# A Minibinder Against a Pseudomonas Toxin, One Round at a Time

The target is a toxin from Pseudomonas; the sequence shown may be only one of its domains. The binder is a small designed protein of 93 residues.

Target sequence: MDALFIELPAFQKHRDDYLDEDLFLSFQLELLKNPEAGDLIEETGGLRKIRFCDQRRGKGKRSGLRIIYYWWSGFDQFWLFTVYSKSDQDDLTPAQRKLFRQTLDRELNTRTHYET

Starting binder sequence: KKKFYFDLEFYRVDDDIYFATVRIYDDEGDYRRIRAFSDKNPDSPKDFLERFYRIFVKTSKDEDLKKDFKEFIEKNGEPEFKKDKKKLKLRFR

The two are predicted to dock like this:
Amino acid sequence: MDALFIELPAFQKHRDDYLDEDLFLSFQLELLKNPEAGDLIEETGGLRKIRFCDQRRGKGKRSGLRIIYYWWSGFDQFWLFTVYSKSDQDDLTPAQRKLFRQTLDRELNTRTHYET
Amino acid sequence: KKKFYFDLEFYRVDDDIYFATVRIYDDEGDYRRIRAFSDKNPDSPKDFLERFYRIFVKTSKDEDLKKDFKEFIEKNGEPEFKKDKKKLKLRFR
């Protein structure tokens, strides 16, 4: 499986607060096996929310993480928008969905869908 | 106009999973951090760079990024892998 994981600014800024390298790699490998594992978020143009938790050393779910991402089907790309804890927020607000839709549109506009 | 710089690290997790981390910097600092995965046993970091080019660079509308990536590739010779445990680290500038 060949794929890119592209960290957008909010994800890049917050990743180390929530994900060490081993946990981040585990998350990436899970997405490689099932790119559409996250639930689609309405009004975002195709972003997904996936719930992920740190289960190291056999502990059950302790703290729920939420990762917002886009799977660009046919182009082998995951765009990682942000990461946060369930204790801070669970669902995106309508304003956040609008902002993320605008961000996705802007990022897609920087790229072409065919060979250049 | 912007100037882009590239930093590549290549890793092996186990027999079946290889990846590279590409860090891209611009004049304002960190621009993008990208993980490229392959389930093939690549012979060299060049295979990852060609895949990264095809998927990310070639599809970009930013002509400065494309130009600077080509310069990055042209300036770097064949790197030596530094194997220290489970990961090989290779850095280009």

Structures and outcomes alike are computed, not measured: each interface is generated by a model, and its effect on binding is predicted by scoring that model.

The starting binder lies with its third strand alongside the target's strand from Asp2 to Glu7. Binder residues Arg33, Arg35 and Phe37 make backbone-to-backbone hydrogen bonds with the target's Glu7, Phe5 and Ala3. Between them, Ile34 rests on the target's Leu4 and Ile6. Phe37 also reaches the target's helix at Leu25, Gln28 and Leu32, while binder Val13, Ile17 and Phe19 touch the same helix from neighboring strands. Charge matters too: binder Arg32, Arg33 and Arg35 form salt bridges with the target's Glu107, Glu7 and Glu21. On the binder's first helix, Arg51, Ile55 and Phe56 cover the target's strand, and the loop after it brings Thr59 and Lys61 to the target's stretch from Asn109 to Thr112.

Each round changes a few residues of the parent sequence, meaning the best design so far. A variant replaces the parent only if it comes out ahead in the prediction.

## Round 1: I34F, F37I, R51K

Two changes fall on strand 3 (I34F and F37I) and one on helix 1 (R51K). The variant ranks level with the parent sequence, which stays. Phe34 still rests on the target's Leu4 and Ile6, and Ile37 keeps its nonpolar neighbors on the target's helix. Lys51 gives up Arg51's salt bridge with the target's Asp2 and lies against Met1 instead. The likely reason for so little movement is that each replacement keeps the character of the original, nonpolar for nonpolar and positive for positive.

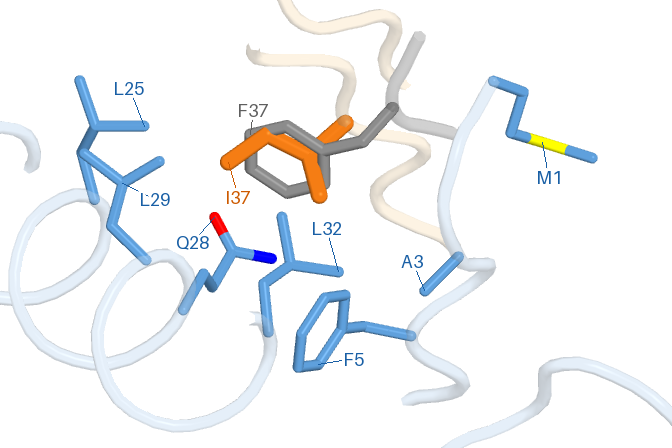
F37I beside the target's Phe5, Leu25, Gln28 and Leu32, with the old side chain in gray, the new one in orange and the target in blue. Dashes in these pictures mark polar contacts in a single prediction; some don't hold up in repeat predictions, and the text doesn't count them.

## Round 2: R33K, A36V

Both changes are on strand 3. Again the prediction shows no real difference, and the parent sequence is kept. Lys33 holds the backbone pairing with the target's Glu7 and still lies against it, but loses the modeled salt bridge and the contact with Gln12. Val36 now rests on the target's Leu4, which Ala36 only grazed. Lysine's retained positive charge near Glu7 probably helps to keep the variant level.

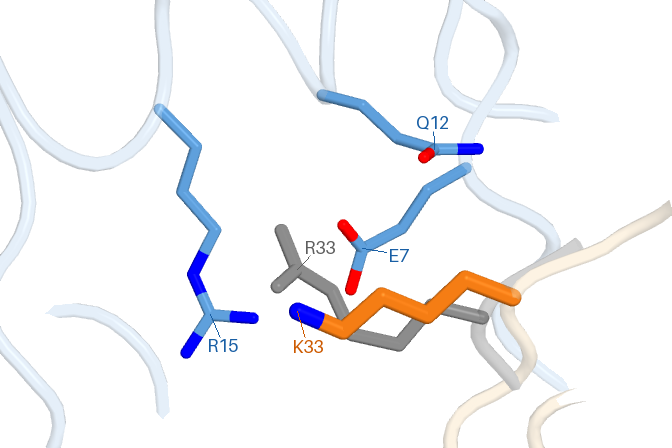
R33K near the target's Glu7, Gln12 and Arg15.

## Round 3: I17V, F37V, K61L

Here the changes are spread over strand 2 (I17V), strand 3 (F37V) and the loop after helix 1 (K61L). By the score, the variant is neither superior nor inferior, so the parent sequence remains. Val17 trades the target's Leu29 for Leu25, and Val37 keeps most of Phe37's contacts. Leu61 loses Lys61's hydrogen bonds to Asn109 and Thr110 of the target, touching only Arg111. Elsewhere, binder Arg32 loses its salt bridge with Glu107. The contacts do not explain why these losses carry no predicted cost.

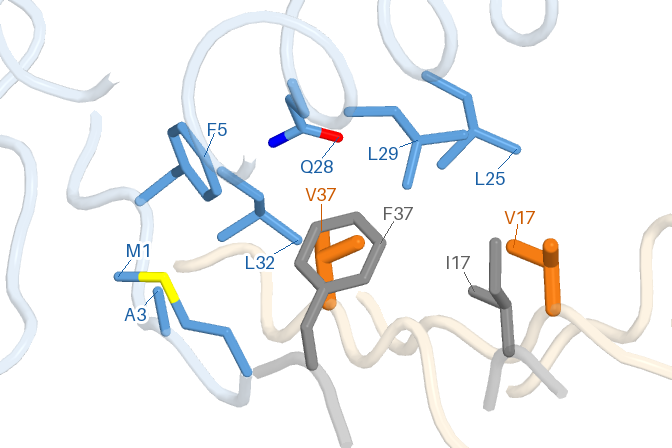
F37V and I17V facing the target's Phe5, Leu25, Gln28, Leu29 and Leu32.

## Round 4: R33E, F37I, D39F

R33E and F37I sit on strand 3, and D39F in the loop just beyond it. This combination ranks lower than the parent sequence and is set aside. Glu33 swaps the salt bridge with the target's Glu7 for one with Arg15, leaving two negative charges side by side at Glu7. Ile37 loses its backbone pairing with Ala3, and Phe39 makes only slight contact with Asp2, where Asp39 had touched Met1. Repulsion between Glu33 and Glu7 may contribute, though the round does not isolate it.

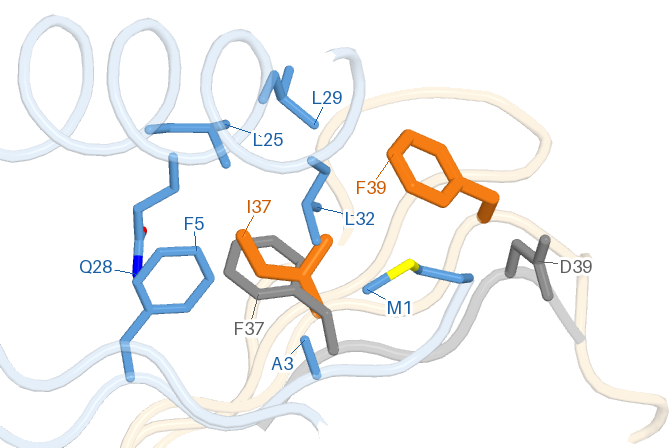
F37I and D39F near the target's Met1, Ala3, Phe5, Gln28 and Leu32.

## Round 5: I34N, A36K, F37W

All three changes crowd into the middle of strand 3. The variant falls far behind in the prediction, and the parent sequence carries on. The model offers no placement of this variant that can be trusted, so there are no new contacts to read. In the parent, Ile34 rests on the target's Leu4 and Ile6, and Phe37 on Phe5 and the nonpolar side of the helix. Polar asparagine is probably a poor match for Leu4 and Ile6, but the three changes cannot be separated.

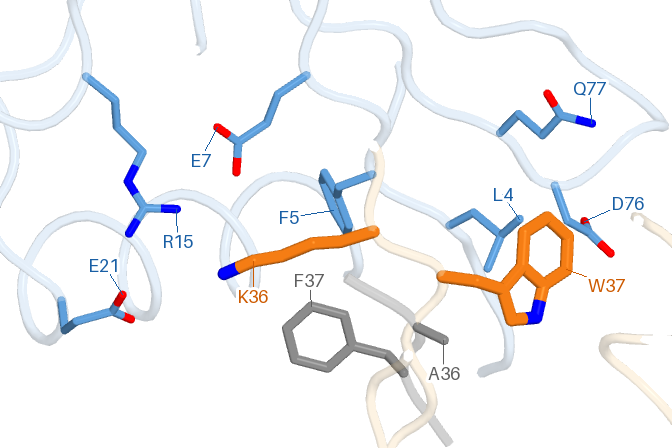
F37W and A36K, with the variant laid onto the earlier design's pose, near the target's Leu4, Phe5, Glu7 and Gln77.

## Round 6: A36G, F37Y, F56S

Strand 3 takes A36G and F37Y, while helix 1 takes F56S. The result is inferior by the score, and the parent sequence stays in place. Tyr37 keeps its backbone bonds with the target's Ala3 but, of Phe37's side-chain neighbors, retains only Leu32. Ser56 loses Phe56's contacts with Ile6 and Arg111, along with a backbone hydrogen bond to Arg111. A small polar serine probably serves this nonpolar spot less well than phenylalanine; how much each change costs is unknown.

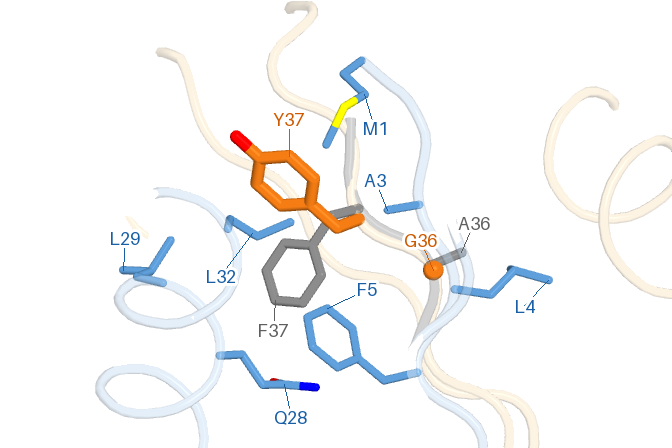
F37Y and A36G near the target's Ala3, Leu4, Phe5, Gln28 and Leu32.

## Round 7: K87R, F92N

These changes lie near the binder's far end, K87R on strand 4 and F92N in the final loop. The variant comes out ahead in the prediction and becomes the new parent sequence. Neither position has a lasting contact with the target, before or after. The only listed loss is binder Arg51's contact with Asp2. The interface therefore does not explain the gain, and the two changes cannot be told apart.

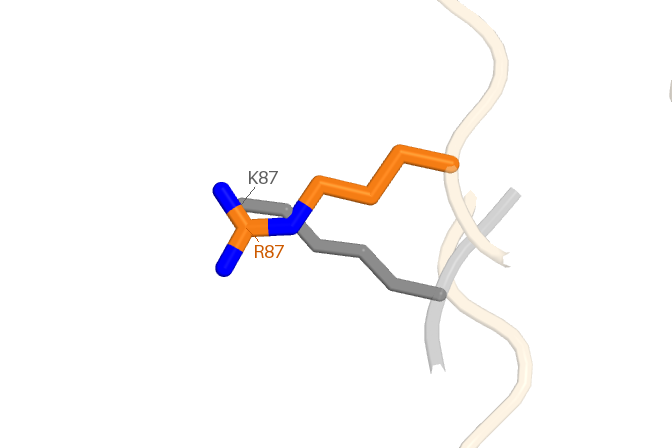
K87R, with the old binder laid onto the new pose; no target residue is close enough to be drawn.

## Round 8: F52Y, T59I

F52Y is on helix 1 and T59I in the loop that follows. Together they rank lower, so the parent sequence is unchanged. Tyr52 keeps Phe52's contact with the target's Leu4 and adds a hydrogen bond to Asp2. Ile59 loses Thr59's hydrogen bonds with Arg111 and Thr112, resting on Trp72 and Arg111 instead. Since isoleucine's side chain cannot hydrogen bond, T59I is the likelier weak point, but this is an inference from a pair.

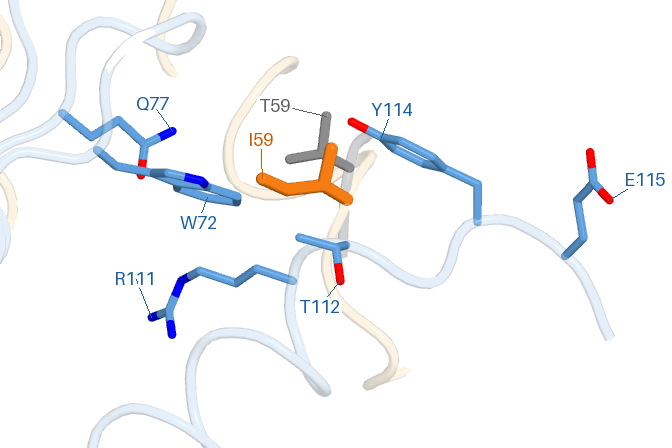
T59I near the target's Trp72, Arg111 and Thr112.

## Round 9: F52R, F56K

Two phenylalanines on helix 1 give way to positively charged residues. The variant trails the parent sequence by a wide margin in the prediction and is not carried forward. Phe52 had rested on the target's Leu4, and Phe56 on Leu4, Ile6 and Arg111. Now Arg52 comes only marginally near Leu4 and Asp2, Lys56 touches Tyr114, and the whole binder shifts. Charged side chains are probably poorly suited to the nonpolar surface of Leu4 and Ile6.

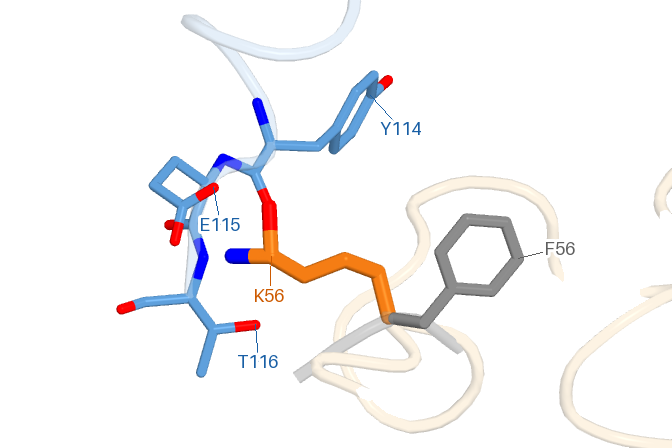
F56K near the target's Tyr114, Glu115 and Thr116, with the old binder laid onto the new pose.

## Round 10: K40S, D43I

Both changes are in the loop between strand 3 and helix 1. There is nothing to choose between variant and parent sequence by the score, and the parent is retained. Lys40 had only a marginal contact with the target's Asp2, while Asp43's side chain bonded to the backbone of Met1. Neither replacement keeps a steady contact. This edge of the interface probably contributes little to the predicted binding.

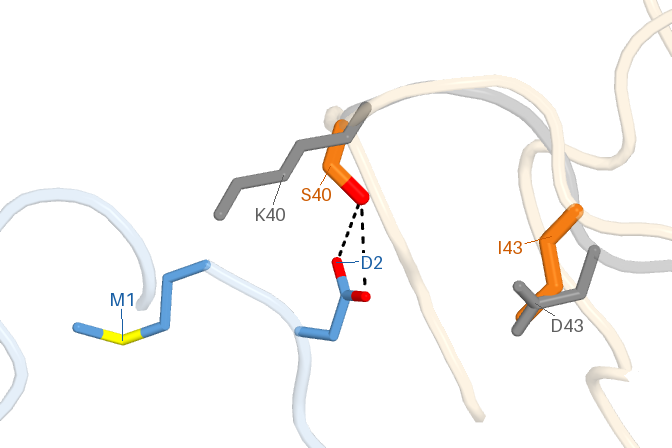
K40S and D43I near the target's Met1 and Asp2.

## Round 11: A36L, F52Y, F56M

One change is on strand 3 (A36L) and two are on helix 1 (F52Y and F56M). The prediction puts the variant level with the parent sequence, which is kept. Leu36 moves from the target's Met1 to Leu4, and Tyr52 still rests on Leu4. Met56 loses every steady contact Phe56 had, yet no clear penalty follows. The new Leu36 contact may compensate, since leucine is larger and more nonpolar than alanine, but the contacts do not settle it.

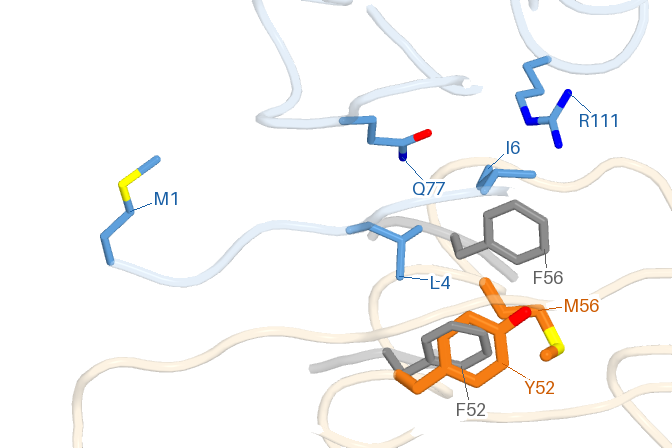
F56M and F52Y near the target's Met1, Leu4, Ile6 and Arg111.

## Round 12: I34Y, K40N

I34Y is in the middle of strand 3 and K40N in the loop beyond. The variant comes out behind, leaving the parent sequence as it was. Tyr34 keeps the target's Ile6 but loses Leu4, and nearby Phe56 loses both Ile6 and its backbone bond to Arg111. Asn40, like Lys40, has only a fleeting contact. Tyrosine's polar hydroxyl is a plausible reason, because the equally aromatic Phe34 appeared in a variant that ranked level.

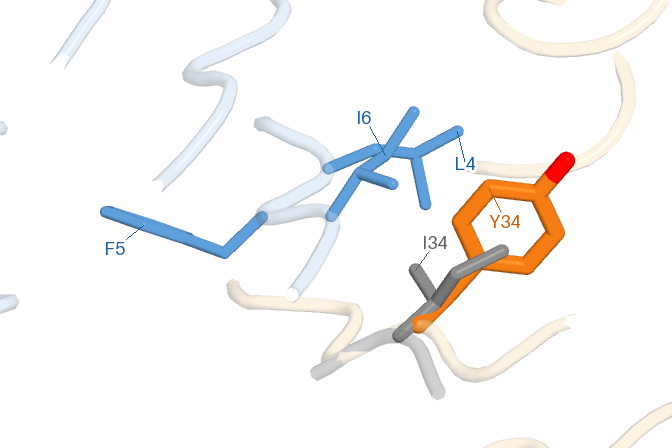
I34Y near the target's Leu4, Phe5 and Ile6.

## Round 13: R32W, I34Y, D43N

I34Y returns, now with R32W beside it on strand 3 and D43N in the loop. The set is far inferior by the score, and the parent sequence survives. Arg32 had bridged to the target's Glu107 and rested on Ile6; Trp32 merely skims Gln12 and Arg111. Asn43 loses the bond to Met1, Arg33 loses its salt bridge with Glu7, and the pose shifts. Tryptophan's lack of charge opposite Glu107 may be part of the cause.

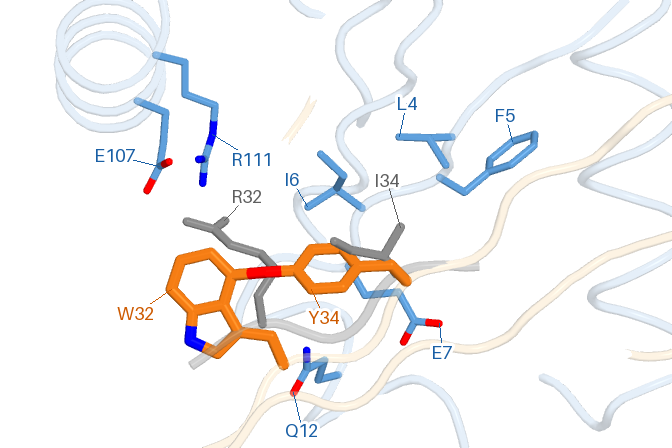
I34Y and R32W near the target's Leu4, Ile6, Gln12, Glu107 and Arg111.

## Round 14: F37I, D39F, K89V

F37I and D39F appear together again, on strand 3 and in the loop after it, this time with K89V on strand 4. The variant ranks higher in the prediction and becomes the parent sequence. Ile37 keeps its backbone pairing with the target's Asp2 and Ala3 and rests on Phe5, Gln28 and Leu32. Phe39 gains contact with Leu29 and Leu32, where Asp39 had only Asp2, a like charge, for company. Exchanging that charge for a nonpolar ring plausibly helps. Val89 has no steady contact, and its share is unknown.

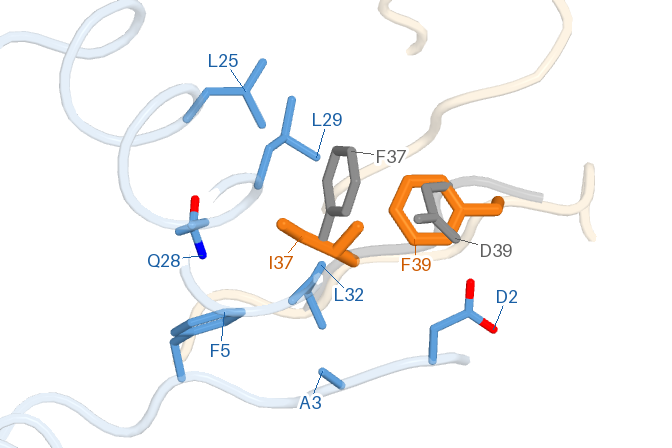
F37I and D39F near the target's Asp2, Ala3, Phe5, Leu29 and Leu32.

## Round 15: S38N, F48L, F56M

S38N closes strand 3, while F48L and F56M are on helix 1. In the prediction this variant is far behind, so the parent sequence is kept. Leu48 loses Phe48's contact with the target's Met1, and Met56 again has no steady partner. Asn38 touches Asp2 only faintly, much as Ser38 did. Leucine's smaller side chain may fail to reach Met1, though no single change can be blamed.

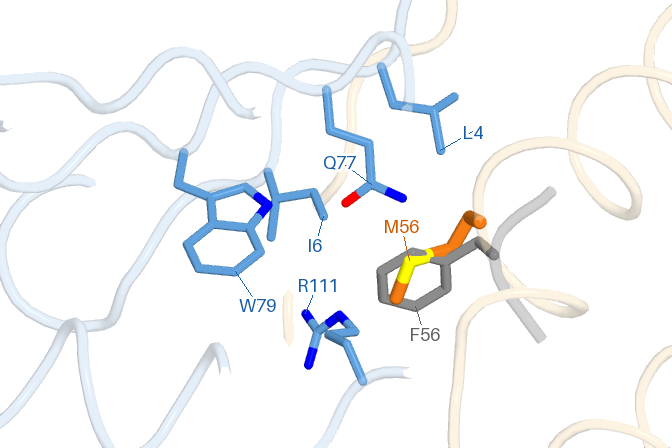
F56M near the target's Leu4, Ile6, Gln77 and Arg111.

## Round 16: F56D, K58D, K61R

F56D and K58D are on helix 1, with K61R in the loop after it. The variant ranks far lower, and the parent sequence stands. Asp56 forms a salt bridge with the target's Arg111 but gives up Leu4 and Ile6. Position 58 has no steady contact either way. Arg61 loses Lys61's bonds to Asn109 and Thr110 and only glances at Tyr114. A negative charge probably fits poorly beside Leu4 and Ile6, even with Arg111 nearby, but K61R may matter as well.

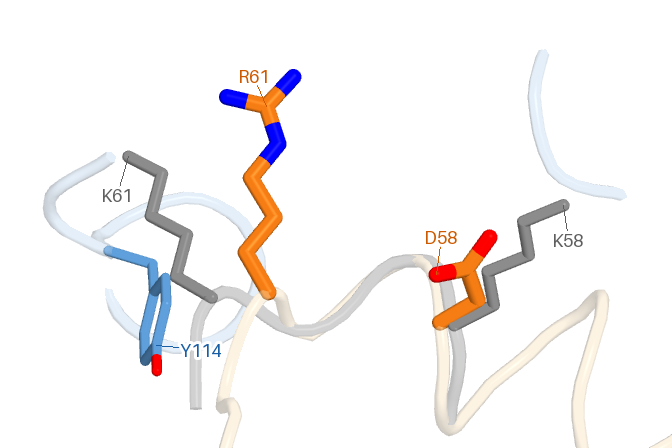
K61R and K58D near the target's Tyr114, with the old binder laid onto the new pose.

## Round 17: R32L, R33M, A36M

Three strand 3 residues change at once. The outcome is far inferior by the score, and the parent sequence holds. Leu32 still rests on the target's Ile6, and Met33 keeps its backbone pairing with Glu7, but the salt bridges to Glu107 and Glu7 are gone. Met36 moves from Met1 to Leu4. Losing two positive charges opposite two glutamates is the most plausible reason, with A36M's part unresolved.

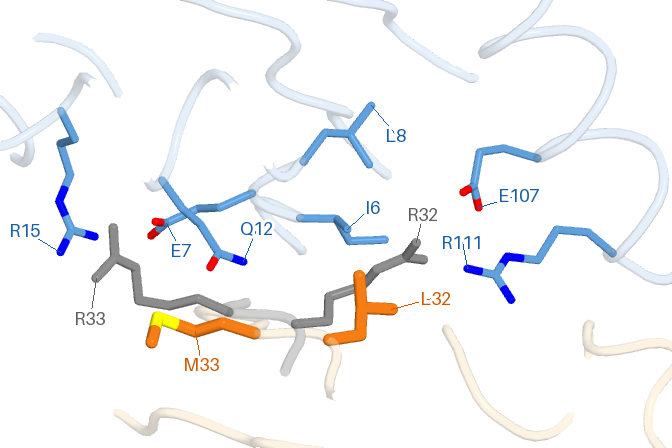
R33M and R32L near the target's Ile6, Glu7, Gln12 and Glu107.

## Round 18: F19Y, F48L, K61A

The changes are on strand 2 (F19Y), helix 1 (F48L) and the following loop (K61A). This variant lands well behind the parent sequence in the prediction and goes no further. Tyr19 rests on the target's Leu25, but Leu48 again loses Met1. Ala61 loses the bonds to Asn109 and Thr110 and hardly meets the target at all. Alanine is probably too short to replace lysine's contacts, though F48L could be equally responsible.

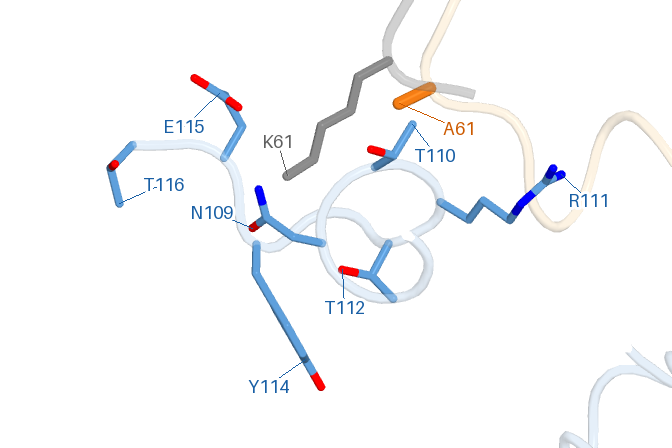
K61A near the target's Asn109, Thr110, Arg111 and Thr112.

## Round 19: Y31E, A36F, T59S

Y31E and A36F are on strand 3, and T59S is in the loop after helix 1. The variant ranks far below the parent sequence, which is retained. Glu31 loses Tyr31's backbone bond to the target's Gln12 and most of its contact there. Phe36 leaves Met1 for Asp2 and Leu4, while Phe48 loses Met1. Ser59 keeps both of Thr59's hydrogen bonds, probably because it retains the hydroxyl, so the trouble more likely lies with the other two changes.

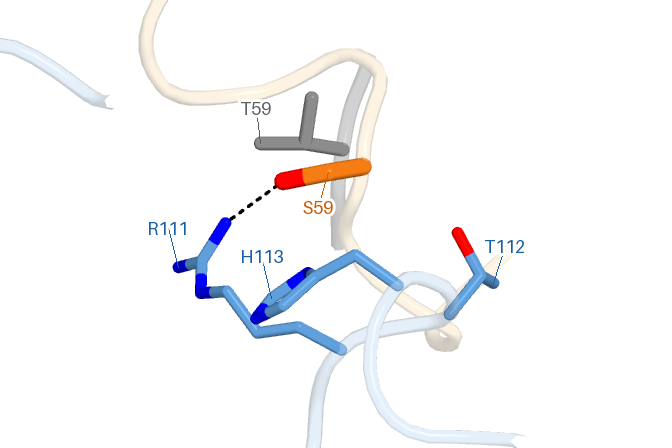
T59S near the target's Arg111, Thr112 and His113.

## The final design

The best design overall is the one from round 14, carrying F37I, D39F, K87R, K89V and F92N. It comes out far ahead of the starting binder in the prediction, and the model is confident of its interface. Whether it binds in reality is unknown.

Final binder sequence: KKKFYFDLEFYRVDDDIYFATVRIYDDEGDYRRIRAISFKNPDSPKDFLERFYRIFVKTSKDEDLKKDFKEFIEKNGEPEFKKDKKRLVLRNR

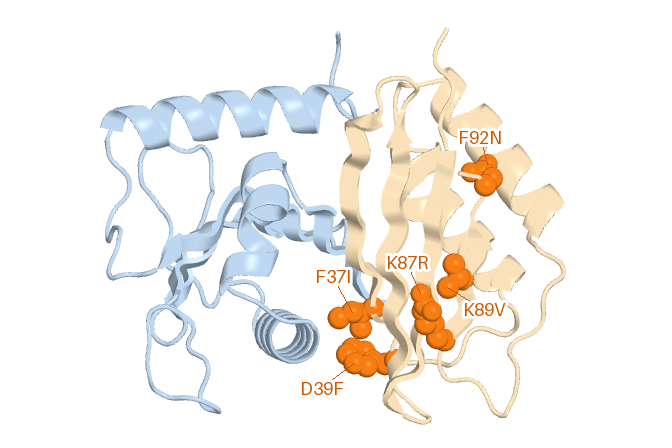
The whole final complex, with the target in pale blue, the binder in pale orange and the side chains that differ from the start as orange spheres.

## What this target wants from a binder

The predictions favor a strand laid along the target's Asp2 to Glu7, flanked by a helix and a loop.

On that strand, positions 32 and 33 favor positive charge, facing the target's Glu107 and Glu7. Lysine at 33 ranks level, while variants with glutamate or methionine there fall behind, as do those with tryptophan or leucine at 32. Arg35, which pairs with Glu21, is never changed, so its importance is untested. Position 34 favors a nonpolar side chain against Leu4 and Ile6: phenylalanine is tolerated, but sets with tyrosine or asparagine fare worse. Position 36 accepts valine or leucine in level variants; glycine, lysine, methionine and phenylalanine appear only in losing sets.

Position 37 seems to favor isoleucine or valine as much as phenylalanine, with tyrosine and tryptophan best avoided. Phenylalanine at 39 belongs to the winning combination, but also to a losing one that included R33E, so its value may depend on its surroundings.

On the helix, position 56 favors a nonpolar residue, ideally phenylalanine; serine, lysine and aspartate all come with losses, and methionine gives mixed results. Phe48 looks worth keeping, since both sets with leucine there fall far behind. Position 52 tolerates tyrosine in one set, but arginine is a poor prospect. In the loop, Thr59 and Lys61 are the safer choices, although leucine at 61 once ranks level.

Finally, both advances include changes with no steady contact to the target, at 87, 89 and 92. Residues away from the interface deserve attention too, even when the contacts cannot say why.